Q: The target is an HPr family phosphocarrier protein from unclassified Oscillospiraceae, possibly a single domain of it: MEMKIRLATVQDAAMFVTKMENIAGDADLKLGSRTVDAKSLIGVLQLGVGQETVLDIHSDQEGERMKDVLKAYIV

The starting antibody Fv, numbered sequentially along each chain, is: VH: QVQLQETGGGLVQPGGSMKISCVTSGFTSELSLISWVRQSPGKGLEWVAEIGNPSIVRTTYYAPSVKGRFTVSRDDSQNMVYLQMNNLRAEDTGIYYCAQSDLRRPAFDYWGQGTTVTVSS VL: DIVLTQTPLTLPVSPGQRATISCRASQSLLRAGDNLLNWYQQKPGQPPKLLVHAASNLASGVPARFSGSGSGTDFTLTIHPVEPEDFATYYCQQTVSYPYTFGGGTKLEIK

This is the structural model for those sequences.
Amino acid sequence: MEMKIRLATVQDAAMFVTKMENIAGDADLKLGSRTVDAKSLIGVLQLGVGQETVLDIHSDQEGERMKDVLKAYIV
Amino acid sequence: QVQLQETGGGLVQPGGSMKISCVTSGFTSELSLISWVRQSPGKGLEWVAEIGNPSIVRTTYYAPSVKGRFTVSRDDSQNMVYLQMNNLRAEDTGIYYCAQSDLRRPAFDYWGQGTTVTVSS
Amino acid sequence: DIVLTQTPLTLPVSPGQRATISCRASQSLLRAGDNLLNWYQQKPGQPPKLLVHAASNLASGVPARFSGSGSGTDFTLTIHPVEPEDFATYYCQQTVSYPYTFGGGTKLEIK
């Protein structure tokens, strides 16, 4: 399941990664051709603070479960 | 044990400049953040500025009341964080604390004892 | 900026009683499922000490007689029973957005 998200501040990125650590399975954050593990705070900070990015939650069930939690970031 | 100690406070005239320092020691992580927080009888506690590990967090943050006048910086080789304060005003008077938080838990777990800055003619 | 209003300004209590301190925010402190409100204790001549983070989580080493609660804009710090060492000033703080802001403080006094 893919969503467009923006993490406006470093604090948003940190809270986002904390939420991603609670999902089952893999999730990736993408900017153009660059992909980082959405569960890696260092990776996420280097990729997408202030940028529109694509979150890919590999499990559609986990993606649906997380939509309301991630609503603050969805663009 | 994380320990923080401020130095460099004192008396300064309005319009003057002062640099205060925070010595950090003990365990810190690459996710650690240092803030300056000041306290005065008239304004209570006021967050001033924040700096993180520059290899991970490239942005510094400032309160509107000090933006453009104050600069936070760090020297990791000396375990020092600095606050350069320019164009000082009477309302900048107070006790200045450095405090440590973590990027994942934005709460100030560790505080120094504070250094007093007095802006008076 | 998010304004935090603490009530009461001064709270006289006797040891053994319950103290209840309120913090009201001008905007919701709920962000992505977390209430980003912290509580600090400060005694004269000392820096603040963290008691509670994220509204309800006790910091390490803080006695169980302290508890935090609330969500959105209304938050409470409760001390029960109040002990002699608890007479101090208490501050709430939000970390939802920059600039981080503090409440004006509540002084807990012996009745």

A: All structures and outcomes here are model predictions, not experimental results.

Q: What does lysine in place of heavy-chain Val57, in CDR-H2, do?

A: Predicted binding is about the same. Valine grazes target Val10, whereas lysine lies against target Gln46 and hydrogen-bonds to its backbone. Nearby heavy-chain residues also gain contacts, without net benefit, so the starting design remains the parent sequence.

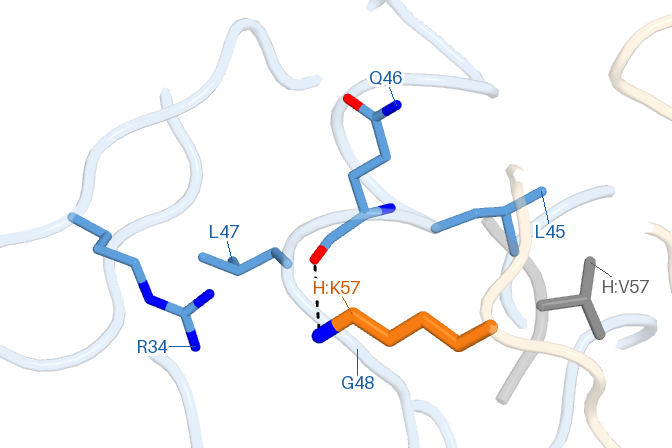
Lysine (orange) in place of heavy-chain Val57 (gray, overlaid on the new pose), near target Leu45 and Gln46 (blue). Here and below, any dashes link polar atoms that lie close in one sampled model; the discussion ignores those that don't recur across predictions.

Q: And lysine in place of heavy-chain Arg104, in CDR-H3, with isoleucine in place of light-chain Arg31, in CDR-L1?

A: The pair leaves predicted binding similar. Lysine keeps the salt bridge to target Glu21 but loses contact with Leu41. Isoleucine trades a salt bridge to target Asp12 for contact with Tyr73. Gains and losses may cancel.

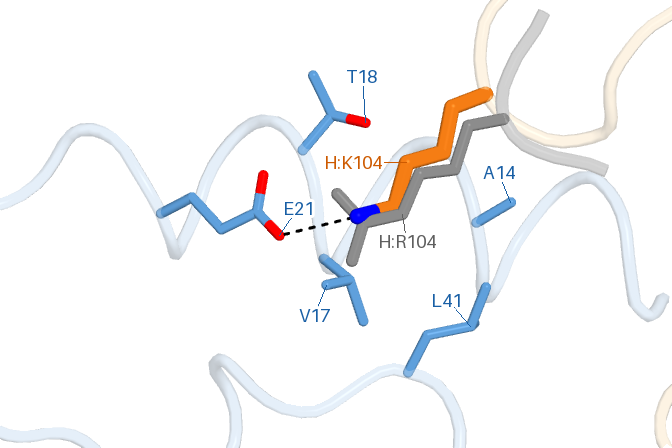
Lysine in place of heavy-chain Arg104, with target Glu21 and Leu41.

Q: What about serine in place of light-chain Arg31?

A: Predicted binding holds level. Serine makes no lasting target contact, so the bridge to Asp12 appears dispensable in this parent sequence.

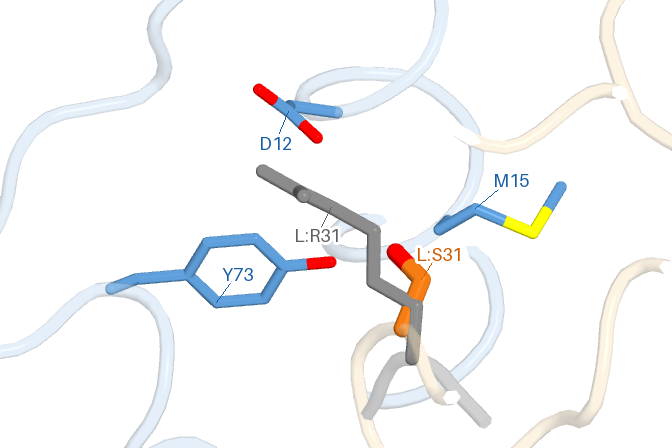
Serine in place of light-chain Arg31, with target Asp12, Met15 and Tyr73.

Q: Threonine in place of heavy-chain Leu103, in CDR-H3, with phenylalanine in place of light-chain Leu36, in CDR-L1?

A: There is little change in predicted binding. Threonine keeps leucine's contact with target Val10 but not Ala14; phenylalanine leaves target Met15 and only brushes Gln11. The antibody shifts, exchanging salt bridges to target Glu21 and Lys19 for hydrogen bonds elsewhere.

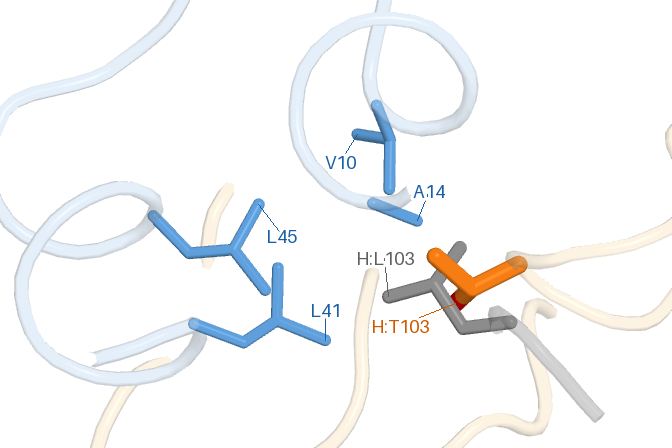
Threonine in place of heavy-chain Leu103, with target Val10 and Ala14.

Q: How does valine in place of light-chain Gly33, in CDR-L1, fare?

A: Predicted binding is essentially unchanged. Glycine has no persistent contact, and valine only skims target Lys19 and Val69, probably burying little surface.

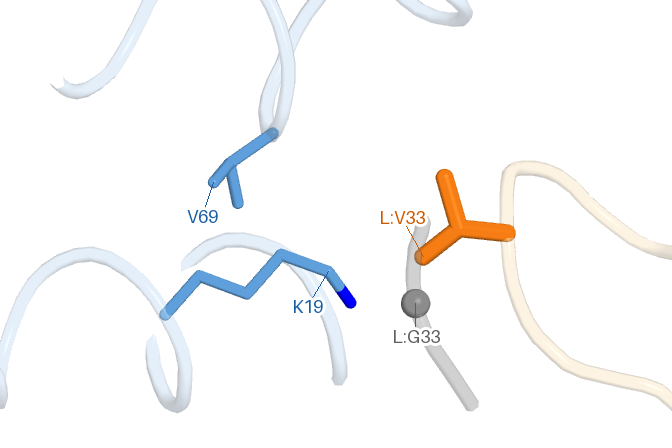
Valine in place of light-chain Gly33, with target Lys19 and Val69.

Q: Arginine in place of heavy-chain Pro106, in CDR-H3?

A: This mutant matches the parent sequence in predicted binding. Proline grazes target Gln11; arginine rests against it and forms a salt bridge with Asp12. The cost of shedding water may offset that attraction.

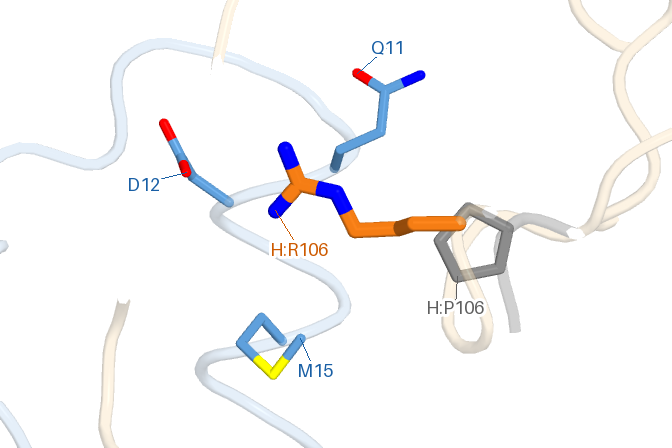
Arginine in place of heavy-chain Pro106, with target Gln11 and Asp12.

Q: Threonine in place of heavy-chain Ser55, in CDR-H2?

A: Predicted binding stays much as it was. Neither residue steadily touches the target.

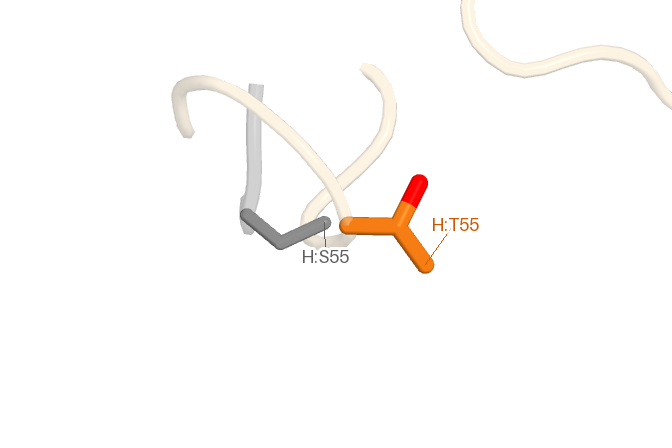
Threonine in place of heavy-chain Ser55, with the old binder overlaid on the new pose.

Q: What follows from glutamate in place of light-chain Asp34, in CDR-L1?

A: Predicted binding hardly moves. Glutamate preserves contact with target Met15 but drops the salt bridge to Lys19, suggesting that bridge contributes little.

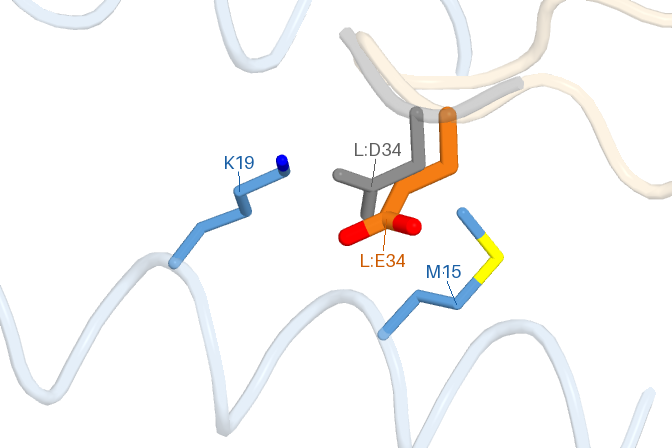
Glutamate in place of light-chain Asp34, with target Met15 and Lys19.

Q: Phenylalanine in place of heavy-chain Val57?

A: Again predicted binding is comparable. The ring settles against target Val10 and Leu45, a hydrophobic patch valine scarcely reaches, but the extra contact brings no advantage. No mutation has been carried forward so far.

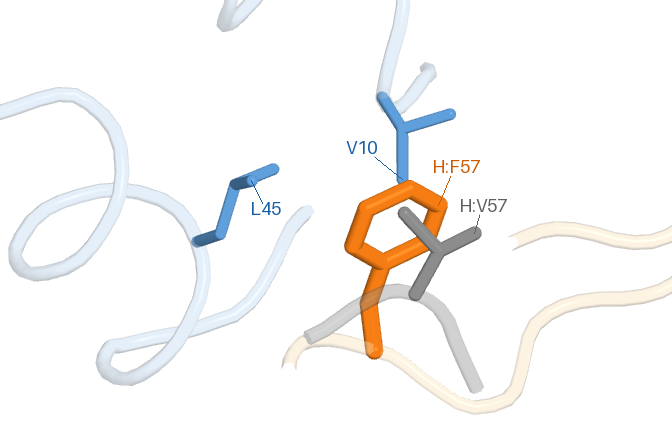
Phenylalanine in place of heavy-chain Val57, with target Val10 and Leu45.

Q: Tyrosine in place of light-chain Leu36?

A: Predicted binding is much stronger, and this mutant becomes the parent sequence. Leucine touches target Met15; tyrosine spans both Met15 and Gln11, neighbors on one helix face. A broad ring with a polar tip plausibly suits that mixed surface. Phenylalanine did not make this fit, though its accompanying mutation prevents crediting the hydroxyl.

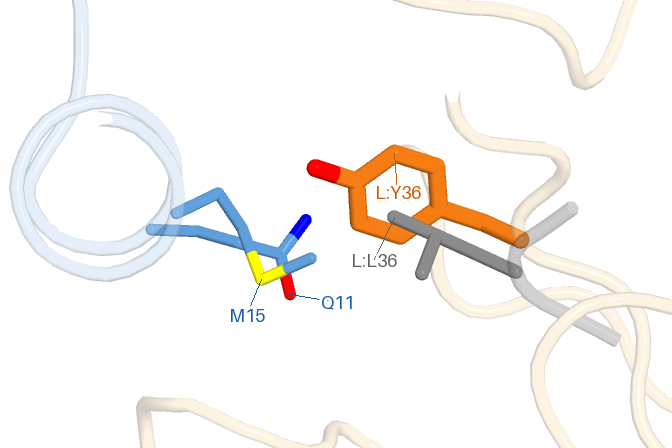
Tyrosine in place of light-chain Leu36, with target Gln11 and Met15.

Q: Phenylalanine in place of heavy-chain Leu31, in CDR-H1?

A: This gives stronger predicted binding and is carried forward. The ring extends leucine's contact with target Leu41 to Ile42, probably burying more hydrophobic surface. The gain comes despite heavy-chain Arg104 losing its bridge to target Glu21.

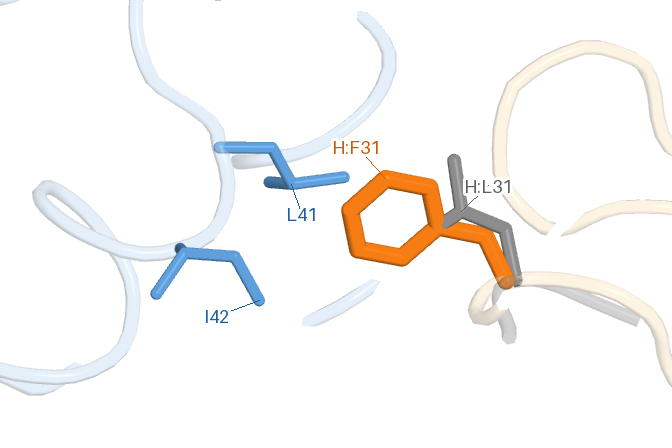
Phenylalanine in place of heavy-chain Leu31, with target Leu41 and Ile42.

Q: Tyrosine in place of light-chain Gly33, with glycine in place of light-chain Ser97, in CDR-L3?

A: Predicted binding is much weaker. Unlike glycine, tyrosine reaches target Asp68, Val69 and Lys71, hydrogen-bonding to the Asp68 backbone. Position 97 has no stable contact either way. The contacts don't explain the loss, and neither mutation can be singled out.

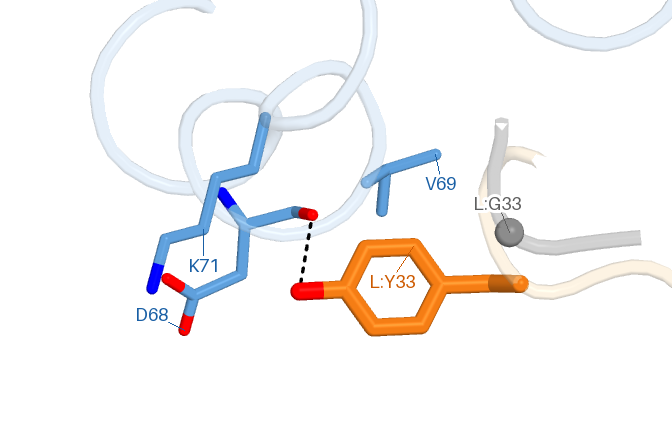
Tyrosine in place of light-chain Gly33, with target Asp68, Val69 and Lys71.

Q: Tyrosine in place of light-chain Arg31, with serine in place of neighboring Ala32?

A: Predicted binding becomes far weaker. In the parent sequence, arginine pairs with target Asp12, while alanine sits against Tyr73 and makes a backbone hydrogen bond to Lys19. The mutant cannot be placed reliably, so its contacts are unknown.

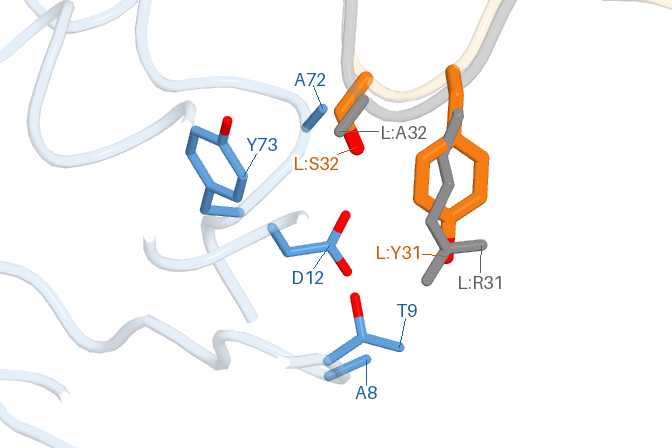
Tyrosine and serine in place of light-chain Arg31 and Ala32, overlaid on the earlier pose, with target Asp12 and Tyr73.

Q: And tyrosine in place of light-chain Arg31 alone?

A: Predicted binding is weaker, though less so than with the pair. A hydrogen bond replaces the salt bridge to target Asp12, and light-chain Tyr36 loses contact with target Gln11. Since serine was tolerated earlier, the ring disturbing this loop may matter more than the missing charge. The parent sequence stands.

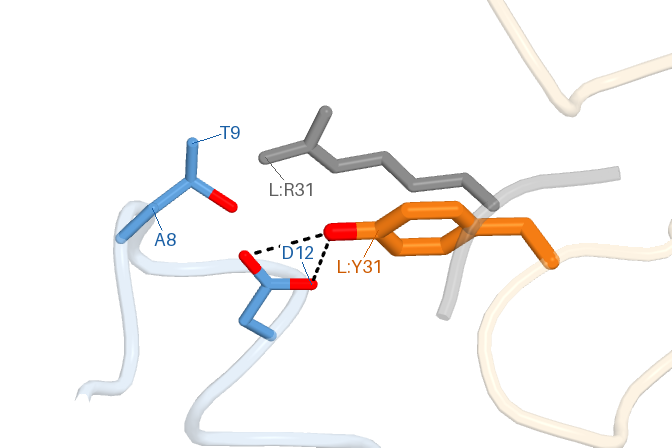
Tyrosine in place of light-chain Arg31, with target Ala8, Thr9 and Asp12.

Q: Valine in place of heavy-chain Leu103, with arginine in place of light-chain Asp34?

A: Together they make predicted binding stronger, giving a new parent sequence. Valine keeps target Val10 and gains Leu45, losing a backbone hydrogen bond to Gln11. Arginine retains target Met15 but gives up the Lys19 bridge. The antibody shifts, bringing heavy-chain Phe31, Ile56 and Ser55 to target Leu45, Ile42 and Gln46, respectively. Closer seating on that helix may explain the gain, but neither mutation can take sole credit.

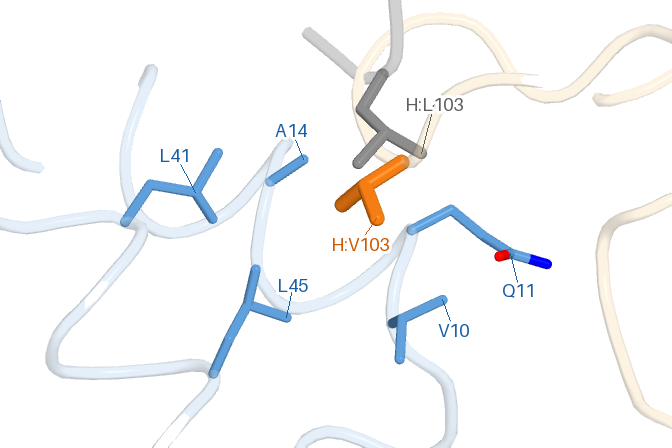
Valine in place of heavy-chain Leu103, with target Val10, Gln11 and Leu45.

Q: Lysine in place of heavy-chain Arg104, with tyrosine in place of light-chain Arg31?

A: The result is much weaker predicted binding. The heavy-chain arginine had lain against target Leu41, and the light-chain one against Asp12 and Tyr73. No dependable binding arrangement emerges. The tyrosine is a suspect, having been unfavorable alone, but lysine may contribute.

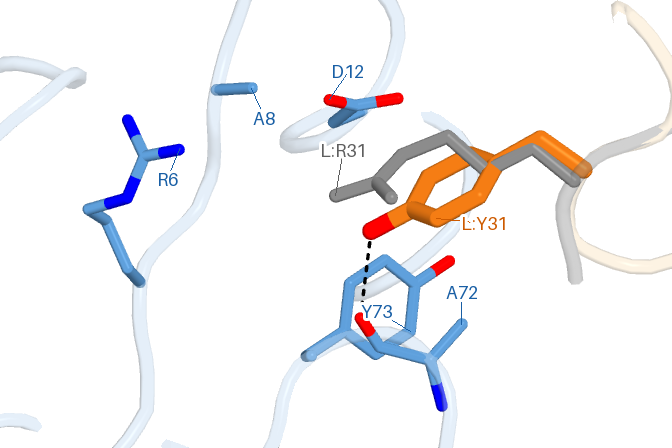
Tyrosine in place of light-chain Arg31, with target Asp12 and Tyr73.

Q: Tyrosines in place of both light-chain Arg31 and Gly33?

A: Predicted binding is far weaker here too. Arginine's contacts with target Asp12 and Tyr73 have no known replacement, because the mutant's placement is uncertain. The added rings might crowd CDR-L1.

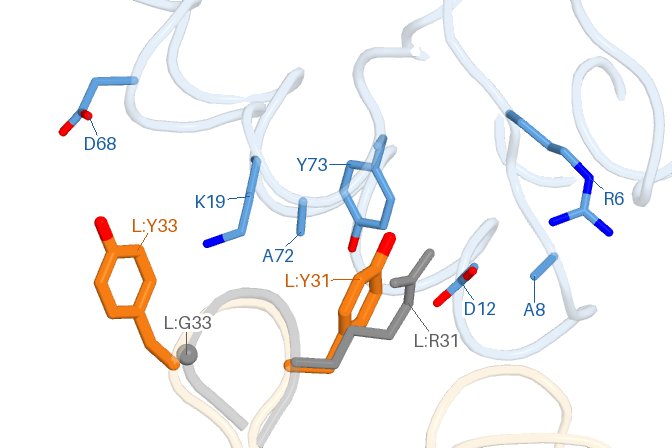
Tyrosines in place of light-chain Arg31 and Gly33, overlaid on the earlier pose, with target Asp12, Lys19 and Tyr73.

Q: Which design comes out best overall?

A: The one carrying heavy-chain Phe31 and Val103 with light-chain Arg34 and Tyr36. Its predicted binding is much stronger than the starting design's, and its interface is confidently modelled: VH: QVQLQETGGGLVQPGGSMKISCVTSGFTSEFSLISWVRQSPGKGLEWVAEIGNPSIVRTTYYAPSVKGRFTVSRDDSQNMVYLQMNNLRAEDTGIYYCAQSDVRRPAFDYWGQGTTVTVSS VL: DIVLTQTPLTLPVSPGQRATISCRASQSLLRAGRNYLNWYQQKPGQPPKLLVHAASNLASGVPARFSGSGSGTDFTLTIHPVEPEDFATYYCQQTVSYPYTFGGGTKLEIK

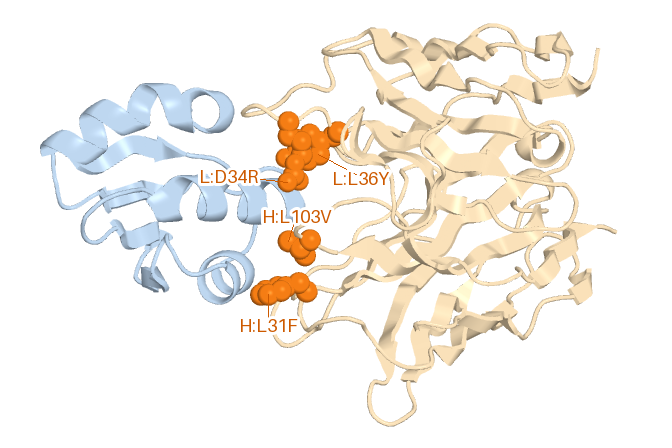
The final complex, with the target pale blue, the binder pale orange and side chains that differ from the start as orange spheres.

Q: What does this target want from a binder?

A: The predictions favor hydrophobic cover for target Val10, Leu41, Ile42 and Leu45: an aromatic ring at heavy-chain 31, supported by aliphatic Ile56, Val57 and Val103. They also favor light-chain Tyr36 against target Gln11, which light-chain Thr95 and Tyr100 engage through hydrogen bonds. Light-chain Arg34 covers target Met15, though its benefit appears only alongside heavy-chain Val103.

Near target Asp12 and Tyr73, they favor keeping light-chain Arg31 and a small Ala32. Avoid tyrosine at light-chain 31, and be wary of it at 33, where it appears only in unfavorable pairs. Salt bridges to target Lys19 and Glu21 seem expendable, and extra contacts alone do not ensure stronger predicted binding.